Nanobody mutations against a Chlorobiales ferritin

The target is ferritin from Chlorobiales: MLSKTILDKLNHQVNFEAASAHLYLQMSAWLLTQSLDSTAAFFRAHAEEEKAHMMKLFDYINETGSLALIGEVATPAPEWKSHIELLEAAYNHELAITQSINDLVDTALREKDYSTFQFLQWYVAEQHEEEYLFSSMLHKARIINTMDGRALFRFDEEVRKSVLHHEHHQQKPMFLQVGPAPKHHDGHDGLHAHQHSSHWSGH

The starting nanobody, numbered sequentially along its chain: DVQLVESGGGLVQPGGSLRLSCAASESISGILYMAWYRQGPGEQRELVAVIFNDGYATYADSVKGRFTISRDNAKNMVYLLMSNLRPEDTAVYYCNRLAGSPWGQGTQVTVSS

Every structure and binding effect described here is computed, and none is measured.

1. What happens when the nanobody's valine 50 goes to isoleucine and tyrosine 56 to isoleucine? The predicted loss is large. In the starting design, Val50 grazes ferritin's Ala96 and Gln99, while Tyr56 lies against its Lys9 and His12 and hydrogen-bonds to Asp103. Isoleucine cannot supply that bond, but the candidate has no reliable pose, and neither mutation can be blamed alone.

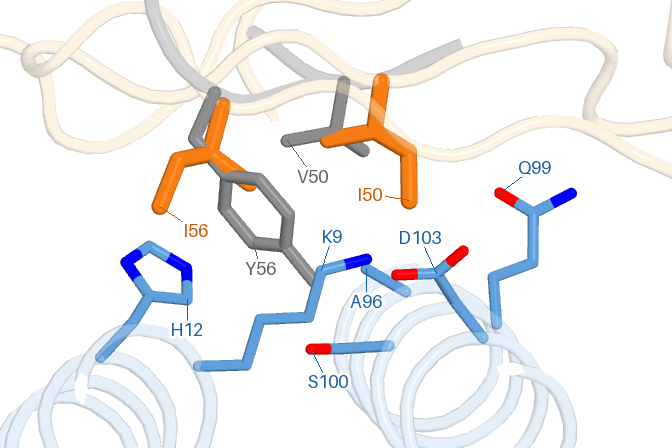
Valine 50 and tyrosine 56 to isoleucine near ferritin's Lys9, His12, Ala96 and Asp103, with old side chains gray, new ones orange and target residues blue. Dashes in these pictures mark polar contacts in a single prediction; some don't hold up in repeat predictions, and the text doesn't count them.

2. How do alanine 99 to valine and proline 102 to tyrosine fare together? Predicted binding is improved. The larger Val99 keeps alanine's contact with ferritin's Leu23 and adds His93, while Tyr102 finds no stable partner where proline brushed Lys81. The binder's CDR1 loop gains contacts along ferritin's Glu72 to Ala74, though two backbone hydrogen bonds to Gln99 go. Credit cannot be divided here, and both mutations enter the new incumbent.

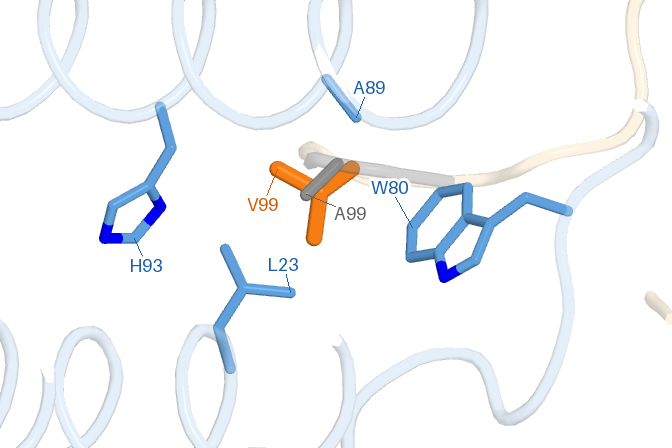
Alanine 99 to valine, with ferritin's Leu23 and His93.

3. What does leucine 32 to phenylalanine do? It is predicted to be strongly deleterious. Leucine rests along Glu72, Val73 and Ala74 of a ferritin loop, whereas phenylalanine keeps only Ala74, and the neighboring binder residue Tyr33 loses its own contact there. A rigid ring probably fits this loop poorly.

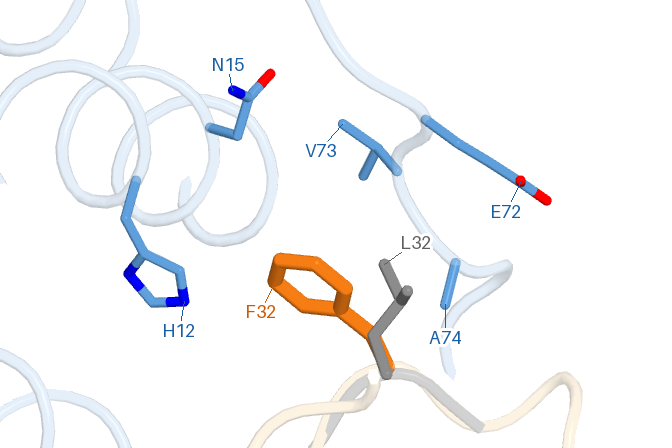
Leucine 32 to phenylalanine, with ferritin's Glu72, Val73 and Ala74.

4. What follows from tyrosine 56 to leucine, in CDR2? This candidate is a much poorer predicted binder, with no dependable pose. Leucine remains hydrophobic, but presumably cannot replace both the ring against ferritin's Lys9 and His12 and the hydrogen bond to Asp103.

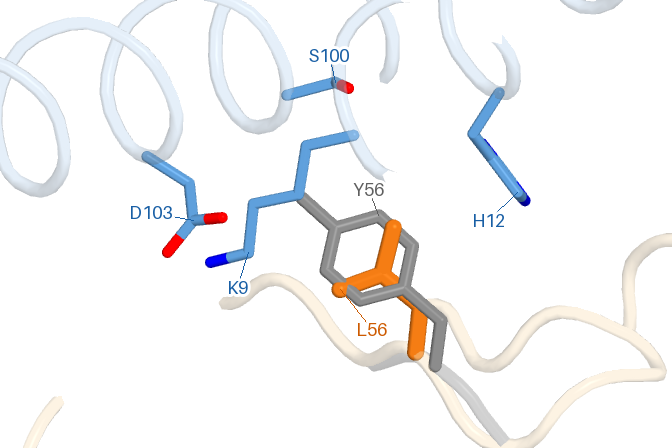
Tyrosine 56 to leucine, with ferritin's Lys9, His12 and Asp103.

5. And valine 50 to asparagine? Predicted binding is sharply reduced. Both side chains only graze ferritin's Ala96 and Gln99, with asparagine also brushing Phe16. Elsewhere, the binder's Lys64 gains a salt bridge to ferritin's Asp103, but contacts with Ala74 and Arg142 disappear. Sheltering a polar amide without a hydrogen-bond partner may be the cost.

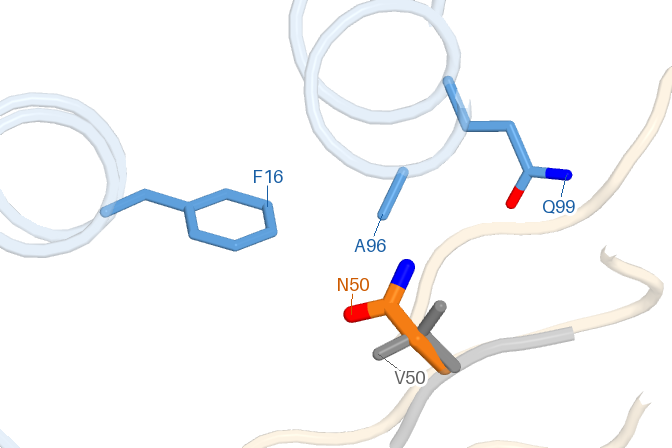
Valine 50 to asparagine, with ferritin's Phe16, Ala96 and Gln99.

6. Where do tyrosine 33 to threonine and threonine 58 to glutamate lead? They bring a large predicted loss. In the incumbent, Tyr33 touches ferritin's Phe16 and Ala74, and Thr58 sits against its Gln99 and Ser100. Removing a ring or adding a negative charge near ferritin's Asp103 could each matter, but the pose is too uncertain to say.

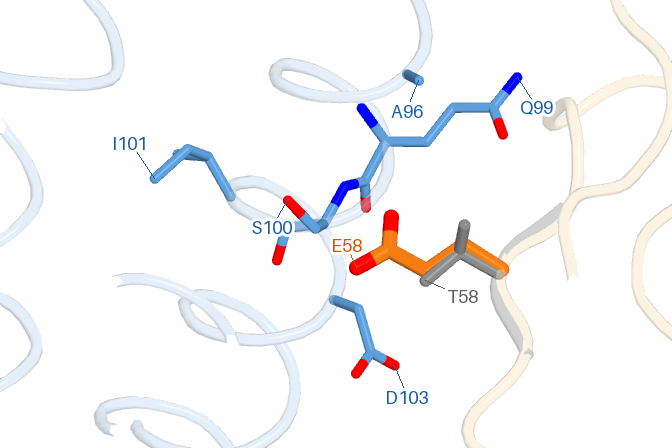
Threonine 58 to glutamate, laid onto the incumbent's pose, with ferritin's Gln99, Ser100 and Asp103.

7. What is the effect of valine 99 to alanine, in CDR3? The predicted gain is large, and this candidate becomes the incumbent. Alanine keeps ferritin's Leu23 and gives up His93, so the contacts do not explain the result, though valine may crowd the site. The only remaining difference from the start is Tyr102, which therefore earns the credit for the overall predicted improvement.

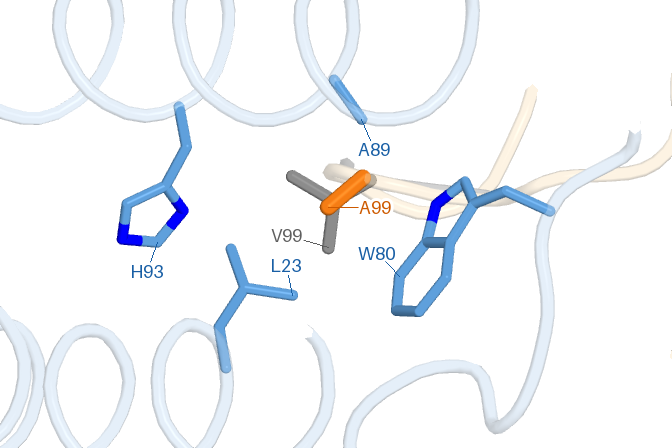
Valine 99 to alanine, with ferritin's Leu23 and His93.

8. How does glycine 30 to tyrosine combine with tyrosine 56 to threonine? The pair is predicted to be highly deleterious, and no trustworthy pose emerges. Gly30 only skims ferritin's Glu72, while Tyr56 engages Lys9, His12 and Asp103. Threonine has a hydroxyl but is probably too short to span these residues, although new bulk at position 30 may also contribute.

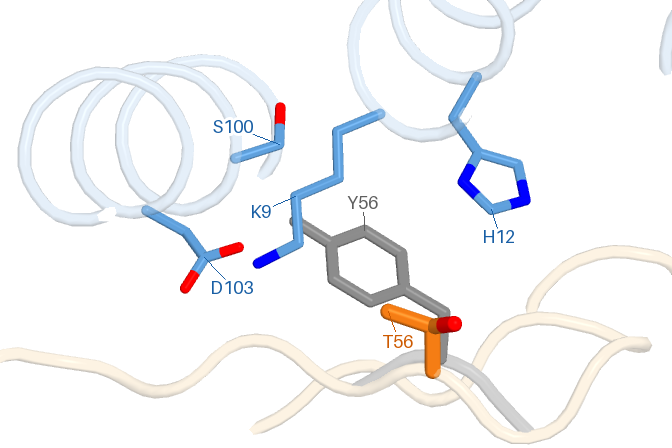
Tyrosine 56 to threonine, laid onto the incumbent's pose, with ferritin's Lys9, His12 and Asp103.

9. What about phenylalanine 52 to leucine with threonine 58 to glutamate? Predicted binding is greatly reduced. The incumbent's Phe52 nestles against ferritin's His12 and Phe16, and its Thr58 hydrogen-bonds to Gln99. The candidate cannot be placed with confidence, as with the earlier Glu58 pairing, which casts suspicion on glutamate without isolating it.

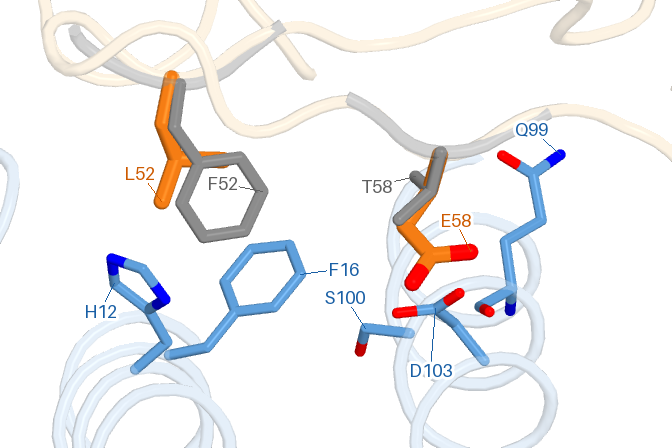
Phenylalanine 52 to leucine and threonine 58 to glutamate, laid onto the incumbent's pose, with ferritin's His12, Phe16 and Gln99.

10. What comes of leucine 98 to proline and serine 101 to glycine? Predicted binding is essentially unchanged, and the incumbent stays. Position 98 trades ferritin's Phe16 and Ala96 for Asn92, while position 101 gives up Trp80 and a hydrogen bond to the Glu79 backbone, merely brushing Ala89. The pose shifts: the binder's Leu32 moves onto ferritin's Phe16, and its Tyr33 hydrogen-bonds to His93. These new contacts may offset the losses.

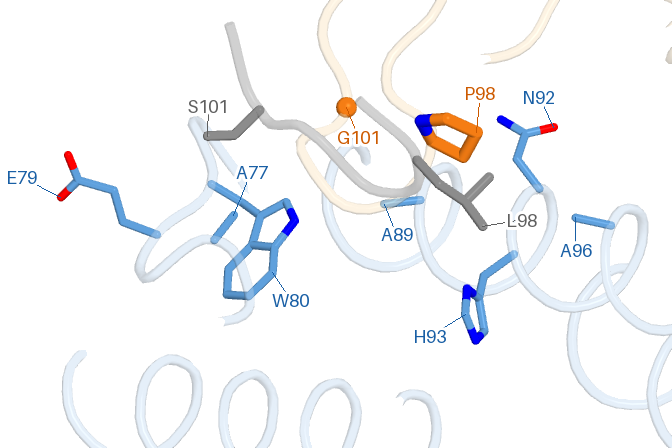
Leucine 98 to proline and serine 101 to glycine, with ferritin's Glu79, Trp80, Asn92 and Ala96.

11. How does tyrosine 56 to isoleucine behave alone? It yields a far poorer predicted binder. Isoleucine keeps ferritin's His12 but loses Lys9 and Asp103, including the hydrogen bond. Together with the leucine and threonine candidates, this suggests that the site needs a long, flat side chain with a polar tip.

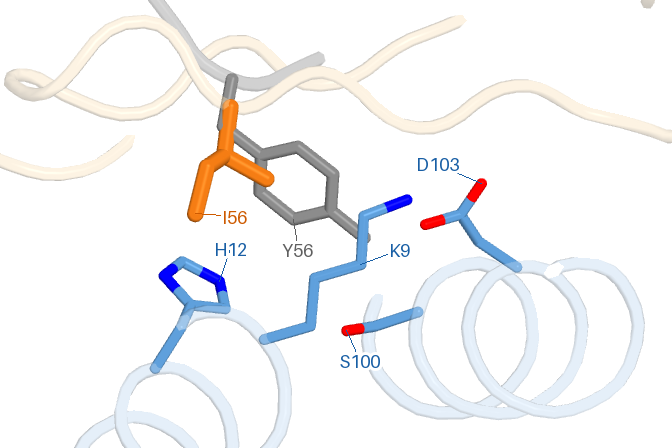
Tyrosine 56 to isoleucine, with ferritin's Lys9, His12 and Asp103.

12. What does leucine 32 to arginine bring? The mutation is predicted to be about neutral and is not kept. Leucine's packing along ferritin's Glu72, Val73 and Ala74 gives way to a hydrogen bond with the Glu72 backbone. Flexible arginine seems able to compensate where rigid phenylalanine cannot.

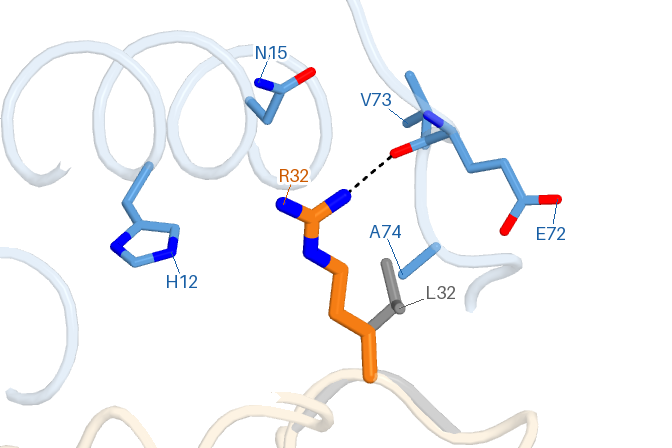
Leucine 32 to arginine, with ferritin's Glu72, Val73 and Ala74.

13. What happens with phenylalanine 52 to lysine? A large predicted loss follows. Lysine stays against ferritin's His12 and hydrogen-bonds to it, but leaves Phe16, and the binder's Asp54 loses its own bond to His12. One polar bond thus replaces another while the aromatic packing, probably the valuable part, disappears.

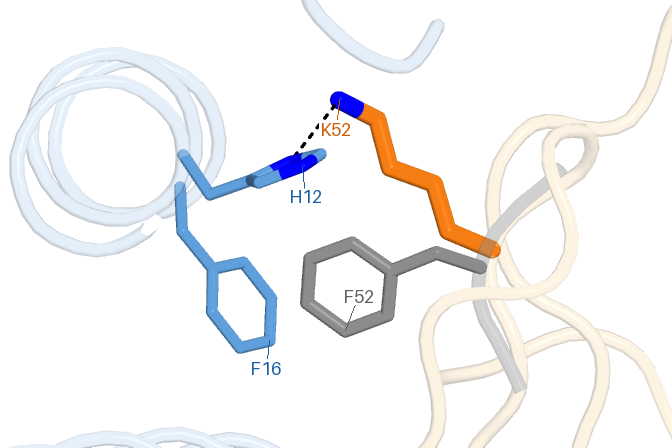
Phenylalanine 52 to lysine, with ferritin's His12 and Phe16.

14. Where does glycine 100 to alanine leave the design? Predicted binding is reduced. Glycine has no lasting target contact, whereas alanine grazes ferritin's Trp80, and the binder's Ala99 gains a backbone hydrogen bond to that residue. The binder's Gln44 stops packing against ferritin's Arg142. These changes explain little; CDR3 may need glycine's backbone freedom.

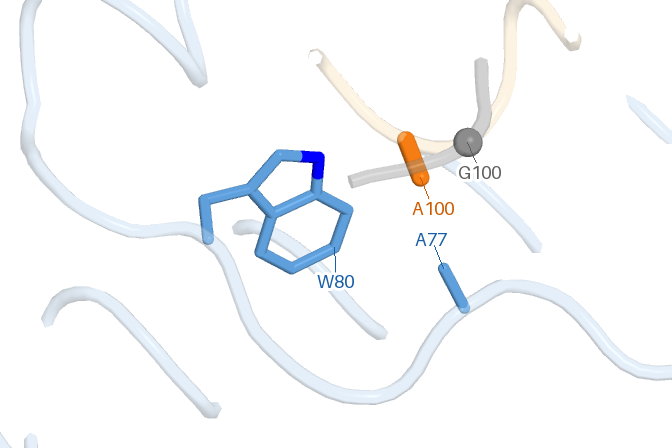
Glycine 100 to alanine, with ferritin's Ala77 and Trp80.

15. How do tyrosine 33 to methionine and tyrosine 59 to phenylalanine perform? They are predicted to be severely deleterious, leaving no credible pose. The incumbent's Tyr59 bonds to ferritin's Gln99 through its backbone, which phenylalanine could also do. Losing the Tyr33 ring against ferritin's Phe16 and Ala74 is the likelier cause, though it is never tested alone.

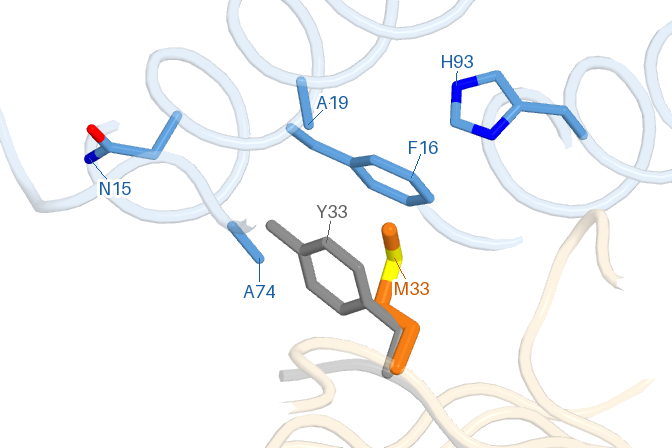
Tyrosine 33 to methionine, with ferritin's Phe16 and Ala74.

16. What does valine 50 to methionine do? The result is a much poorer predicted binder. Methionine keeps valine's contact with ferritin's Ala96 and reaches Phe16. New backbone bonds form to Gln99, but the binder's Gln44 loses its bond to Arg142, and its Leu47 and Thr58 leave Leu95 and Ser100. Given the asparagine result too, this site appears to need both compactness and hydrophobicity.

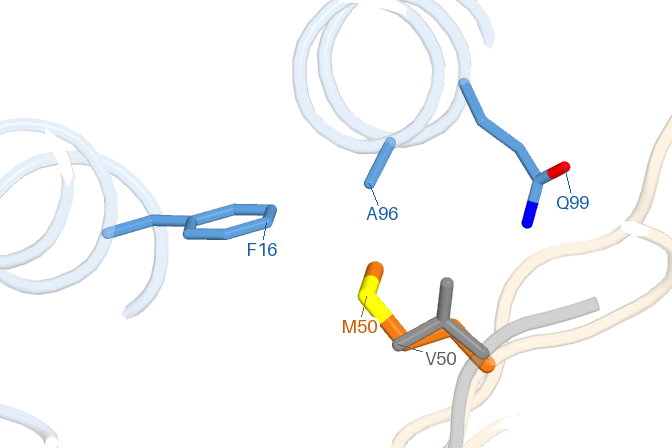
Valine 50 to methionine, with ferritin's Phe16, Ala96 and Gln99.

The best design is candidate 7, a far better predicted binder than the start, with a confidently modelled interface. It carries only proline 102 to tyrosine, and in this model Tyr102 hydrogen-bonds to ferritin's Glu79 and lies against Lys81. Its sequence is: DVQLVESGGGLVQPGGSLRLSCAASESISGILYMAWYRQGPGEQRELVAVIFNDGYATYADSVKGRFTISRDNAKNMVYLLMSNLRPEDTAVYYCNRLAGSYWGQGTQVTVSS

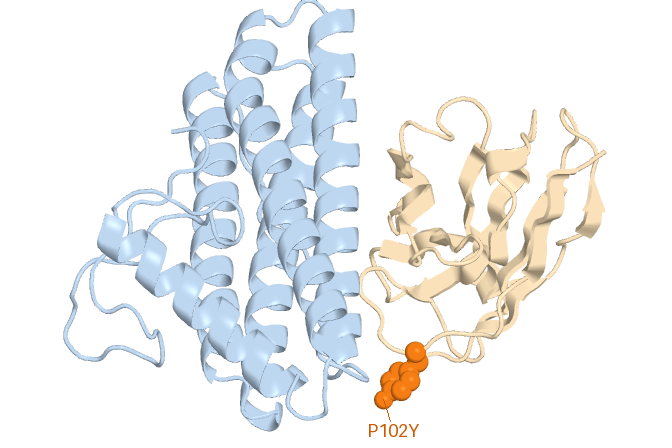
The final complex, with ferritin pale blue, the nanobody pale orange and the mutated Tyr102 as orange spheres.

What does this ferritin want from a binder? The predictions favor aromatic side chains on its helical face: Tyr56 spanning the target's Lys9, His12 and Asp103, Phe52 against His12 and Phe16, and, less certainly, Tyr33 between Phe16 and Ala74. They also favor Tyr102 beside the target's Glu79 and Lys81. The binder's Val50, Ala99 and Gly100 are best kept small, and Thr58 is best left to bond with ferritin's Gln99. Binder position 32 accepts leucine or arginine, and positions 98 and 101 tolerate proline and glycine together.

The predictions argue against shorter, nonaromatic residues at binder position 56, lysine at 52, phenylalanine at 32, polar or longer side chains at 50, extra bulk at 99 or 100, and possibly glutamate at 58. An added contact does not by itself improve predicted binding, especially when it displaces others.